Mutating an antibody Fv against a TusA family sulfurtransferase

The target is a sulfurtransferase TusA family protein from an Anaerolineales bacterium: MTNTPKPDQTIDLTGLRCPNLVIAIIAALRPMRHPQILQVIANDLTAPSNVSAWARQSGHALLEMYEENGRFIFYLQRAQHVSAASPSFNQQEAL

The starting Fv, with VH and VL each numbered sequentially: VH: EVQLQQSGPVLVKPGASVKISCKASGYFADIGQFHWVRQSNGKSLEWIGRIYLTSGRTSYKHNFKDKASLTVDKSSSTAYMELHSLTSEDSAVYYCARIQFAYWGQGTTLTVSS VL: QAVVTQESALTTSPGETVTLTCRSSTGAVTTSHYANWVQEKPDHLFTGLIAGTTERHPGVPARFSGSLIGDKAALTITGAQTEDEAIYFCALEYSSTRVFGGGTKLTVL

Folding the sequences together gives this model.
């Protein structure tokens, strides 16, 4: 019937607003690898729009969004490859 | 923009069943959940239940567990509410709502008349 | 079964501050009830104003604010405007269900 994904990691970002919310999600996903799933808890009412748009742009899959206890609960699957995670531009400029 | 488009008004006899639809479009149309609420006598609101679009998981107000059945079609971002064993007391305007009641459908008028 | 109670009607004037309240039959309203406020304008136009007791939905005018006052949830309109004439519903969460109040008809004269 209902198959809520089992997350590999959970972060509670209640009280955090965009853009800091998305920045925290990026940081949490960096050590993860496909097909691992991050559960994100947030109460920023702009989060559904901003997280959905960012996931589409970044290539991470937004598998689910629940509303429970006045909060949003996102399930994000780490993409195999993400261009936003590349440090190549910084390497060229710094060195 | 976020939009919720509901099916048109319904007139039925007591004992019938009906199915009301709510189609989401715009941002986050492909995720999240649908709430169902009814407004009787043009005044009071009753929360009926909710369903998650992707998983189909439901929660119902106790008094609606045998009255309403919620389903979703993920590919069309459409939620459905089937209402069973209708009586005149079920005559109301039925609404879908999303994102902690931020966005509402236009309502579906149900009239149960003998 | 929980009952949520609101003032049936309130009258205010443009520029005035008005507060609508939302009481629970089960006791004091807390942040764990995750109060929502919804506006119904003429022709059955419903819009969410407040979620999670205090959080304004995007695009909602800053004159609308949510809070807890004493043992009730509250919606305050600071500097009411004529277009704020509407019916206002609160909803409280109990476990995984929601209960709406009876609604407050706000008249702005």
């Amino acid at each position: 019937m209902t198959n809520t994904p089992k997350p590999d990691q959970t972060i509670d970002l209640t009280g955090l607003r965009c853009p800091n919310l998305v920045i925290a999600i990026i940081a949490a996903l960096r050590p993860m690898r496909h097909p691992q799933i991050l559960q994100v808890i947030a109460n920023d009412l702009t989060a559904p729009s901003n997280v959905s748009a960012w996931a589409r742009q970044s290539g991470h899959a937004l598998l689910e969004m629940y509303e429970e206890n006045g909060r949003f609960i996102f399930y994000l699957q780490r993409a195999q490859h993400v261009s936003a995670a590349s440090p190549s531009f910084n390497q060229q400029e710094a060195l | 923009e976020v939009q919720l488009q509901q099916s048109g008004p319904v007139l039925v006899k007591p004992g019938a069943s009906v199915k009301i639809s709510c189609k989401a479009s715009g941002y986050f149309a492909d995720i999240g959940q649908f709430h169902w609420v009814r407004q009787s006598n043009g005044k009071s609101l009753e929360w009926i239940g909710r369903i998650y679009l992707t998983s189909g998981r439901t929660s119902y107000k106790h008094n609606f567990k045998d009255k309403a059945s919620l389903t979703v079609d993920k590919s069309s971002s459409t939620a459905y509410m089937e209402l069973h064993s209708l009586t005149s007391e079920d005559s109301a305007v039925y609404y879908c709502a999303r994102i902690q009641f931020a966005y509402w459908g236009q309502g579906t008028t149900l009239t149960v008349s003998s | 079964q929980a009952v949520v109670t609101q003032e049936s009607a309130l009258t205010t004037s443009p520029g005035e501050t008005v507060t609508l309240t939302c009481r629970s039959s089960t006791g004091a309203v807390t942040t764990s009830h995750y109060a929502n406020w919804v506006q119904e304008k003429p022709d059955h136009l419903f819009t969410g104003l407040i979620a999670g007791t205090t959080e304004r939905h995007p695009g909602v005018p800053a004159r609308f604010s949510g809070s807890l006052i004493g043992d009730k949830a509250a919606l305050t309109i600071t500097g009411a405007q004529t277009e704020d004439e509407a019916i206002y519903f609160c909803a409280l969460e109990y476990s995984s269900t929601r209960v709406f109040g009876g609604g407050t008809k706000l008249t702005v004269l």

All structures and binding outcomes here are computed predictions, not measurements.

What is the predicted effect of VH Q100M on binding? VH Gln100 touches target Gly70 and Phe72, and its backbone hydrogen-bonds to target Glu67. The effect is positive, and this design becomes the reference for the next mutation. Methionine keeps those contacts and also rests against target Glu67 and Arg71, suggesting that a flexible, nonpolar side chain fills this site better.

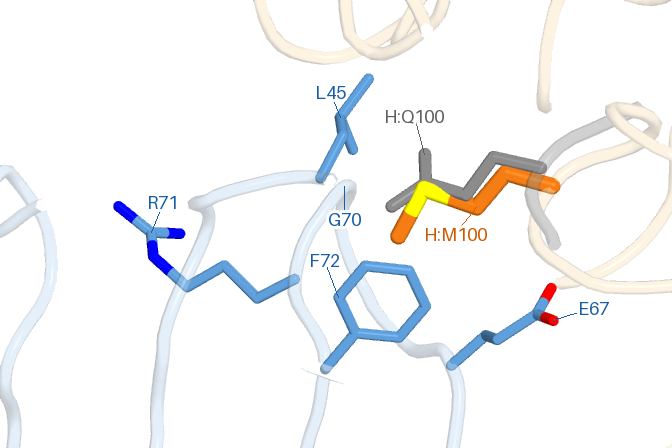
VH Q100M, with the old side chain gray, the new one orange, and target residues including Glu67, Gly70, Arg71 and Phe72 blue. The close-ups each come from a single predicted structure, whose polar contacts are dashed; only those that persist from model to model count as bonds in the text.

Do VH Y27D, VH M100T and VL H57D leave binding unchanged? VH Tyr27 touches target Ala53 and Arg56, VH Met100 fills the site by target Phe72, and VL His57 meets target Leu45. No, predicted binding drops sharply. All three replacements lose most of their packing, which probably outweighs hydrogen bonds gained elsewhere.

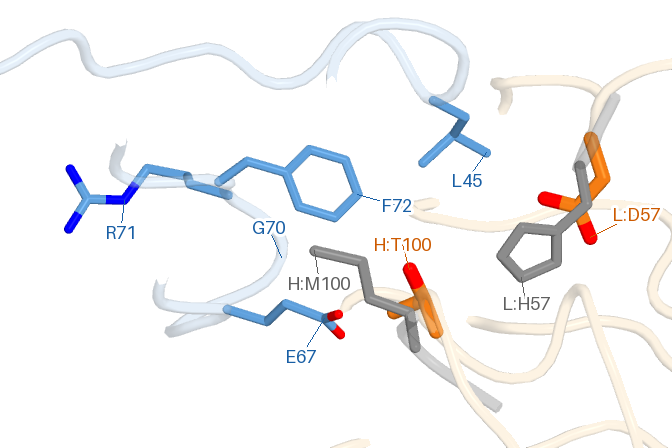
VH M100T and VL H57D with target Leu45, Glu67 and Phe72.

What do VH S55E and VL Y34M do to binding? VH Ser55 grazes target Met1, Thr2 and Tyr66, while VL Tyr34 lies against target Asn69 and Gly70. They impair modelled binding. Glutamate hydrogen-bonds to target Tyr66 and methionine keeps the old packing, so the contacts do not explain the loss.

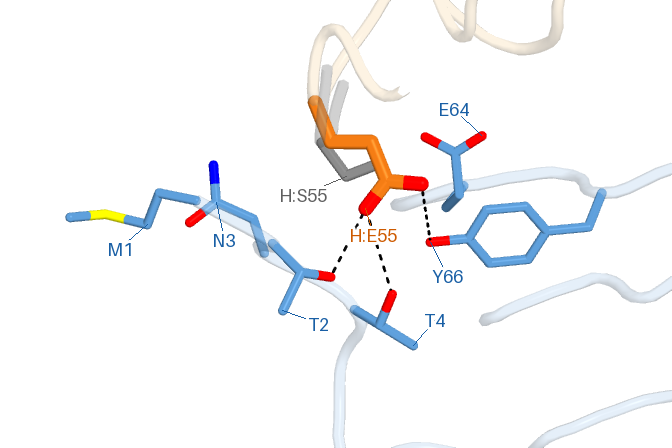
VH S55E with target Met1, Thr2 and Tyr66.

What would you expect from VL E55M, given that VL Glu55 forms a salt bridge with target Arg17 and touches target Leu45? Probably little: predicted binding is about the same, and the reference stays. Methionine gives up the bridge but contacts target Asn43 and Leu45, perhaps an even trade.

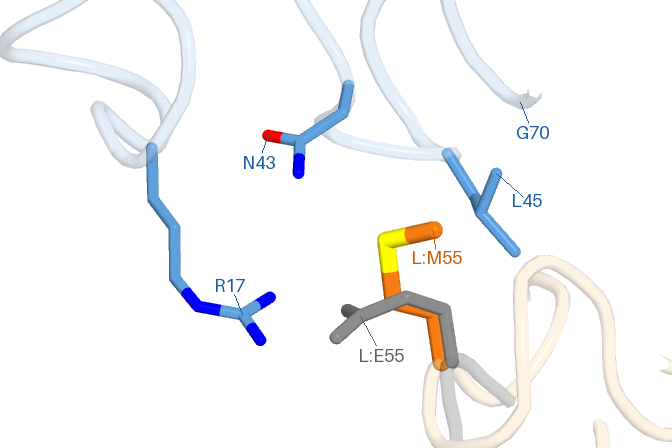
VL E55M with target Arg17, Asn43 and Leu45.

How do VH Y27N, VH M100W and VL Y34S change binding? The old residues touch, respectively, the target helix at Ala53, the target strand at Phe72 and the target loop at Asn69. They erode predicted binding. Asparagine and serine add hydrogen bonds, but tryptophan trades target Arg71 for Glu68, serine loses the loop packing, and VH His35 loses a hydrogen bond to target Glu67. The new bonds may not offset a poorer fit.

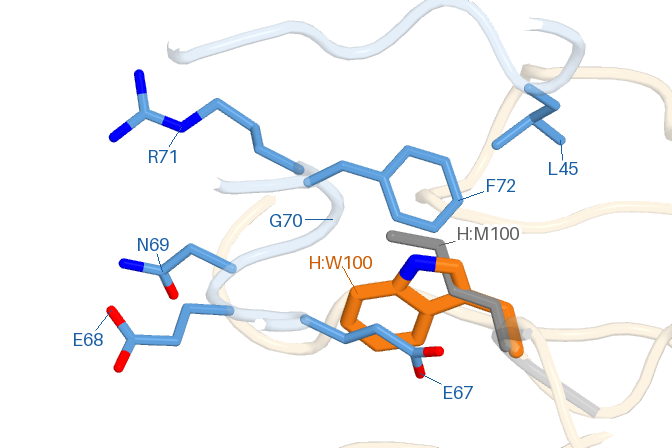
VH M100W with target Glu67, Glu68, Gly70 and Phe72.

What is the effect of VH S55N with VH M100Q? VH Ser55 only brushes the target, whereas VH Met100 sits against target Glu67, Gly70, Arg71 and Phe72. The predicted effect is negative. Both replacements gain hydrogen bonds, to target Tyr66 and Gly70 respectively, but glutamine surrenders the packing won in the first round, the likeliest cause.

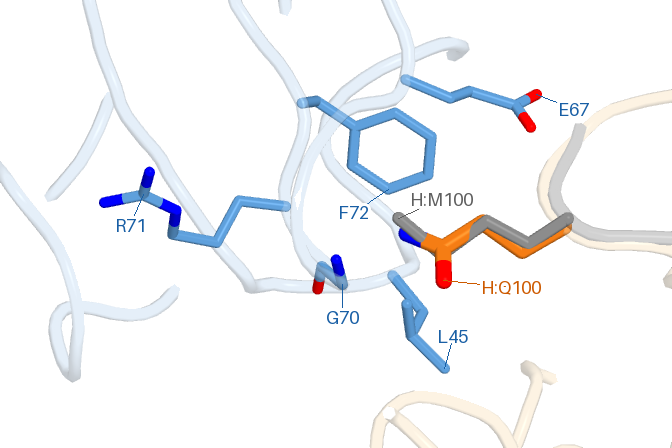
VH M100Q with target Glu67, Gly70, Arg71 and Phe72.

Is binding unchanged by VH R57V and VL E55W? VH Arg57 hydrogen-bonds to target Thr4, and VL Glu55 pairs with target Arg17. No, computed binding goes down. Valine scarcely reaches the target, and tryptophan lies against target Asn43 and Leu45 without the bridge. Since methionine there loses the bridge harmlessly, the missing arginine or tryptophan's bulk may be responsible.

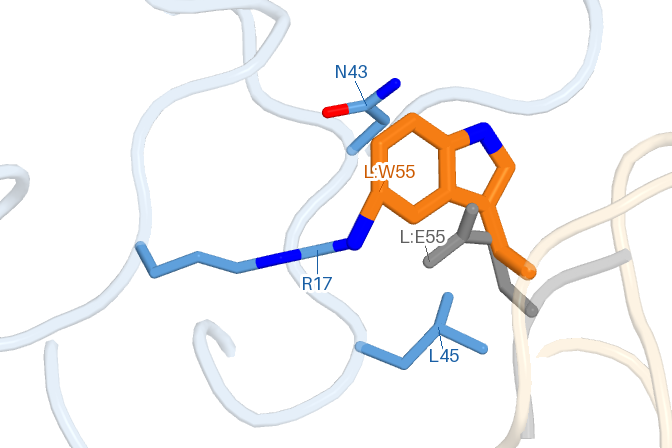
VL E55W with target Arg17, Asn43 and Leu45.

What does VL P58W do, replacing a proline that rests on target Leu45 and Thr46? It severely impairs predicted binding. Tryptophan keeps only the contact with target Thr46. Proline's compact ring probably fits this spot and may also hold its own loop in shape.

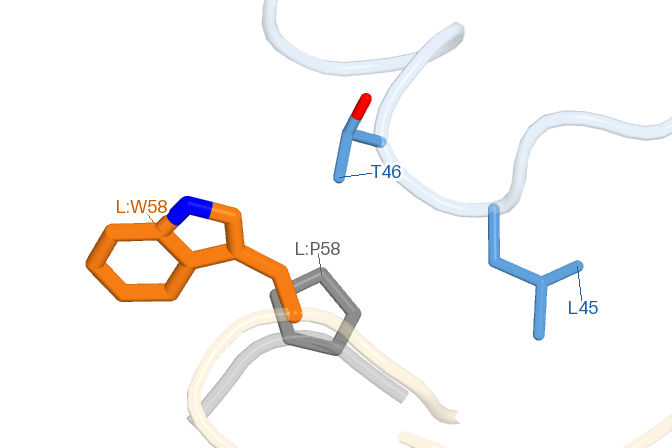
VL P58W with target Leu45 and Thr46.

What would you expect from VH Q33L and VH T54V, where the old residues hydrogen-bond to target Glu67 and Glu64 respectively? They are predicted to strengthen binding, and both enter the reference. The replacements touch the same glutamates without those bonds, and VH His35 also loses its bond to target Glu67. Nonpolar packing may serve better at one or both positions, since polar groups pay a price for shedding water.

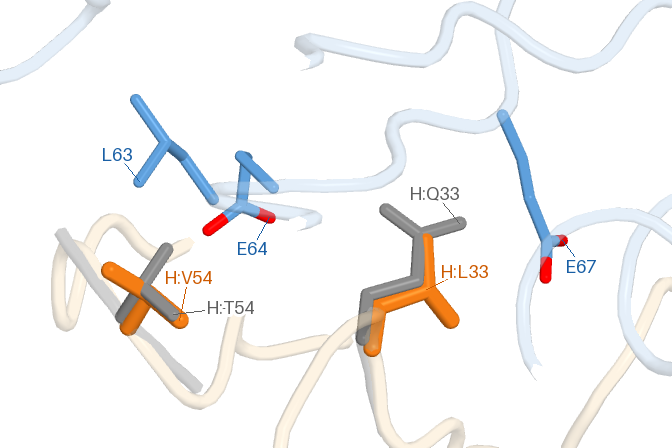
VH T54V and VH Q33L with target Leu63, Glu64 and Glu67.

How does VH Y27V change binding, now that VH Tyr27 leans on target Ser49? It leaves modelled binding about as is and is not kept. Valine touches target Ser49 and Ala53, and its backbone bonds to target Arg56, so an aromatic ring seems unnecessary here.

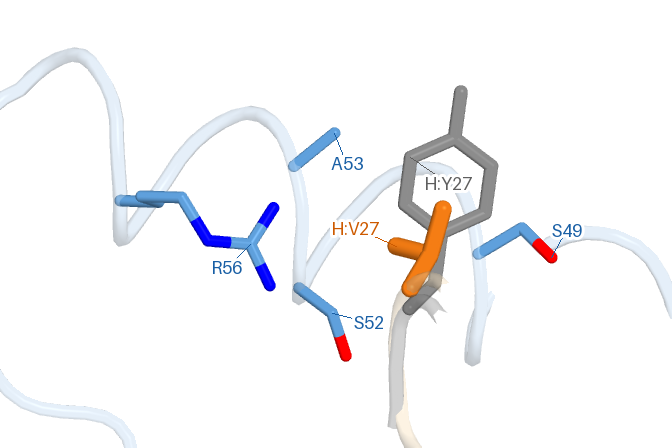
VH Y27V with target Ser49, Ala53 and Arg56.

What is the effect of VH F28D, VH L33Q and VL E55A? VH Phe28 touches target Pro48 and Ser49, VH Leu33 touches target Glu67, and VL Glu55 pairs with target Arg17. The prediction is neutral, so the reference stands. Aspartate retains only target Pro48, glutamine regains its hydrogen bond, and alanine keeps target Leu45 without the bridge. These changes may be minor or may cancel.

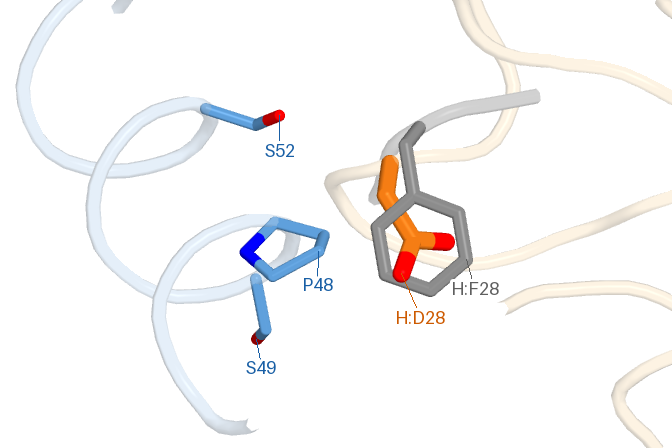
VH F28D with target Pro48, Ser49 and Ser52.

Do VH F28D and VL E55A, starting from those same contacts, leave binding unchanged when VH Leu33 stays? Yes, predicted binding is essentially unchanged, and neither is kept. Contacts with target Ser49 and Arg17 go again, perhaps balanced by VH Tyr27 engaging the helix at target Ala53 and VH Asp30 pairing with target Arg56.

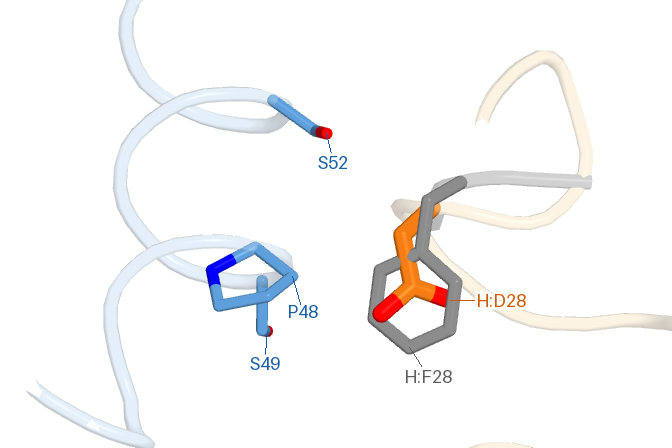
VH F28D beside target Pro48, Ser49 and Ser52.

What do VH Y52F, VH I99A and VL E55T do? VH Tyr52 touches target Tyr66 and bonds to the backbone of target Glu67, VH Ile99 contacts target Pro48 and Phe72, and VL Glu55 pairs with target Arg17. They greatly impair computed binding. Phenylalanine lacks the bonding hydroxyl, alanine no longer reaches target Pro48, and threonine drops the bridge. Earlier rounds tolerate losing that bridge, so suspicion falls on the VH mutations.

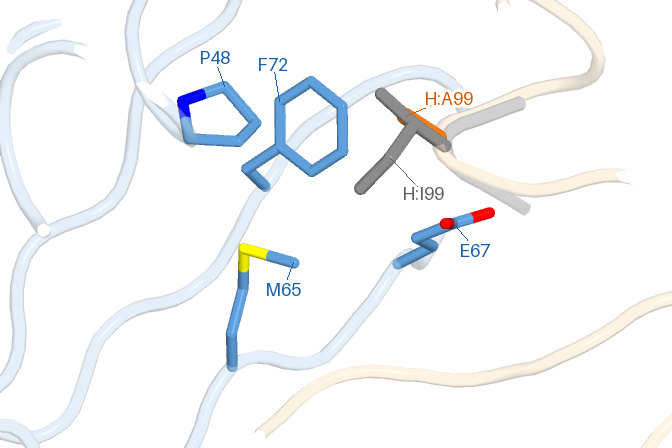
VH I99A with target Pro48, Met65, Glu67 and Phe72.

What would you expect from VH G32K and VH S55A? VH Gly32 skims target Glu64 and Met65, and VH Ser55 skims target Asn3 and Glu64. They are predicted to weaken binding greatly. Lysine finds no lasting contact and alanine only grazes target Asn3, so the contacts explain little. Possibly the binder's loop needs glycine's small size or flexibility.

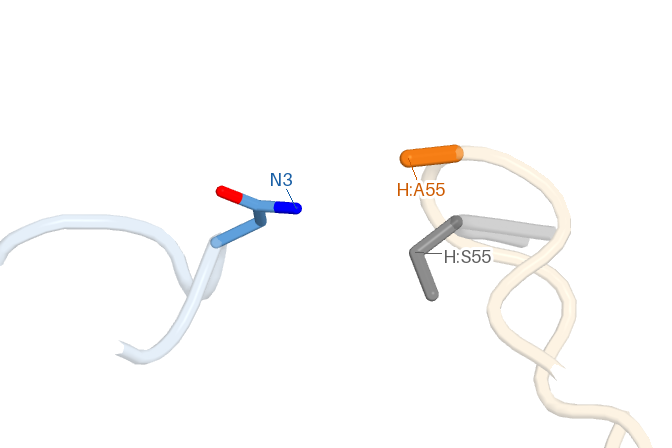
VH S55A with target Asn3.

How do VH Y27S, VH R57F and VH M100R change binding? The old residues touch target Ser49, Met1 and the site around Phe72, respectively. They badly erode predicted binding. Serine and phenylalanine keep their contacts. Arginine bonds to the target backbone at Gly70 and Arg71, but both it and VH Ile99 lose their backbone bonds to target Glu67, suggesting a displaced loop.

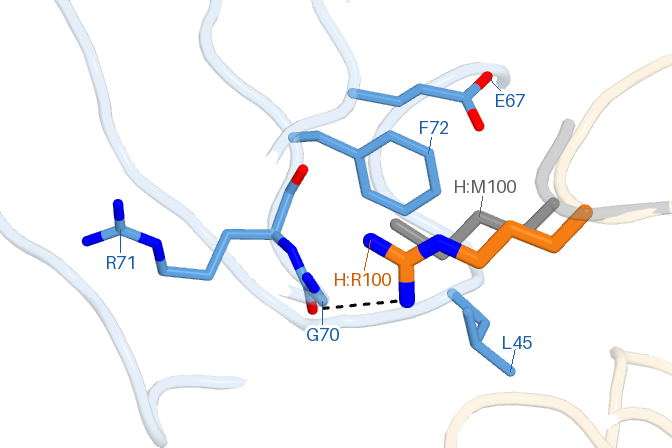
VH M100R with target Glu67, Gly70, Arg71 and Phe72.

What is the effect of VH F28D alone, removing the ring that meets target Pro48 and Ser49? The computed effect is neutral, and the reference is retained. Aspartate still touches target Pro48. New contacts from VH Tyr27 to target Ala53 and Arg56 may offset a lost backbone bond between VH Ile99 and target Glu67.

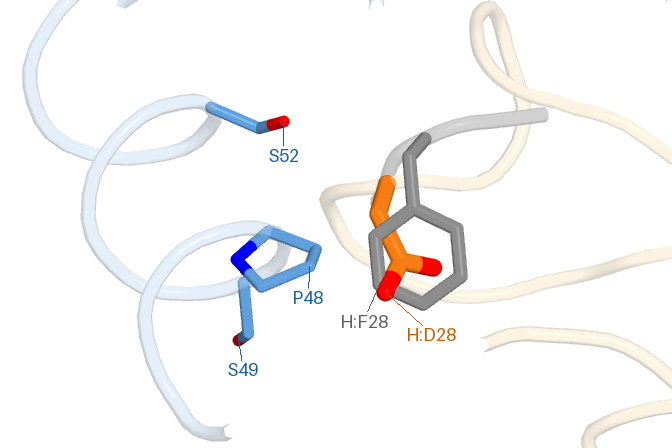
VH F28D near target Pro48, Ser49 and Ser52.

Do VH F28D, VH L33Q and VH H35F leave binding unchanged? VH Phe28 meets target Pro48 and Ser49, while VH Leu33 rests on target Glu67, which VH His35 hardly reaches. No, predicted binding goes up, and all three enter the reference. Aspartate keeps target Pro48, glutamine hydrogen-bonds to target Glu67, and phenylalanine only brushes it, while VH Ile99 again loses its backbone bond. The first two mutations appear earlier in neutral rounds, so VH Phe35 may help, perhaps through packing within the binder, but it is never tested alone.

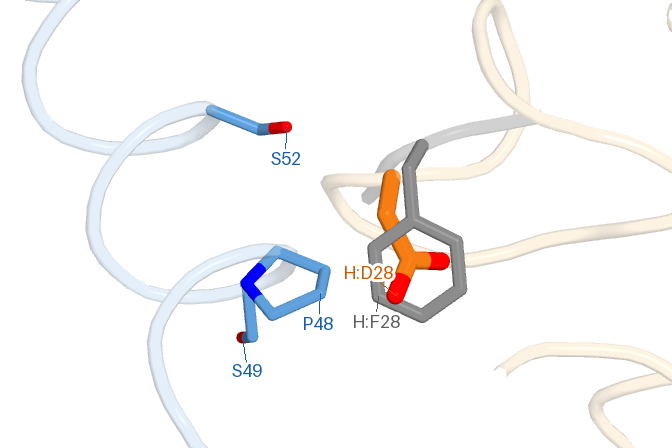
VH F28D alongside target Pro48, Ser49 and Ser52.

The best design carries VH F28D, H35F, T54V and Q100M. It is predicted to bind far better than the start, with a confidently modelled interface: VH: EVQLQQSGPVLVKPGASVKISCKASGYDADIGQFFWVRQSNGKSLEWIGRIYLVSGRTSYKHNFKDKASLTVDKSSSTAYMELHSLTSEDSAVYYCARIMFAYWGQGTTLTVSS VL: QAVVTQESALTTSPGETVTLTCRSSTGAVTTSHYANWVQEKPDHLFTGLIAGTTERHPGVPARFSGSLIGDKAALTITGAQTEDEAIYFCALEYSSTRVFGGGTKLTVL

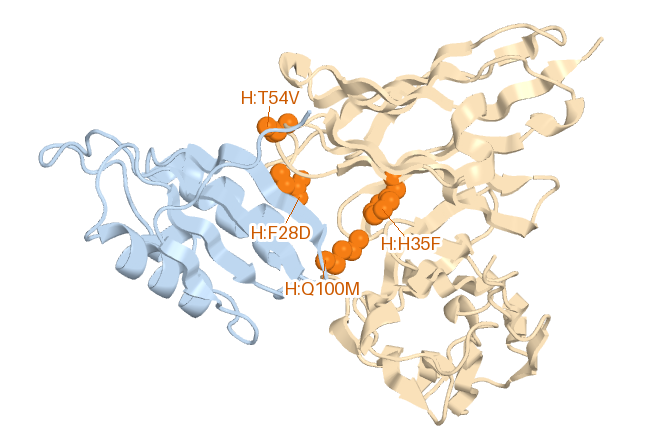
The whole complex, with the target pale blue, the binder pale orange and side chains that differ from the start as orange spheres.

The predictions favor a binder that covers the target from Glu64 to Phe72, along with the patch at target Leu45, Thr46 and Pro48. The clearest preferences are for flexible, nonpolar VH Met100 against target Glu67, Gly70, Arg71 and Phe72, and compact VL Pro58 on target Leu45 and Thr46. Combined mutations give less direct support to hydrophobic VH Ile99, Val54 and Phe35, to tyrosines at VH 52 and VL 34 that both pack and hydrogen-bond, and to keeping VH Gly32, VH Arg57 and VL His57.

The predictions tolerate valine at VH 27, aspartate at VH 28 and loss of the salt bridge from VL Glu55. They disfavor tryptophan at VL 58 and every tested design with a polar, charged or aromatic residue at VH 100. Above all, they argue against giving up close packing merely to add hydrogen bonds.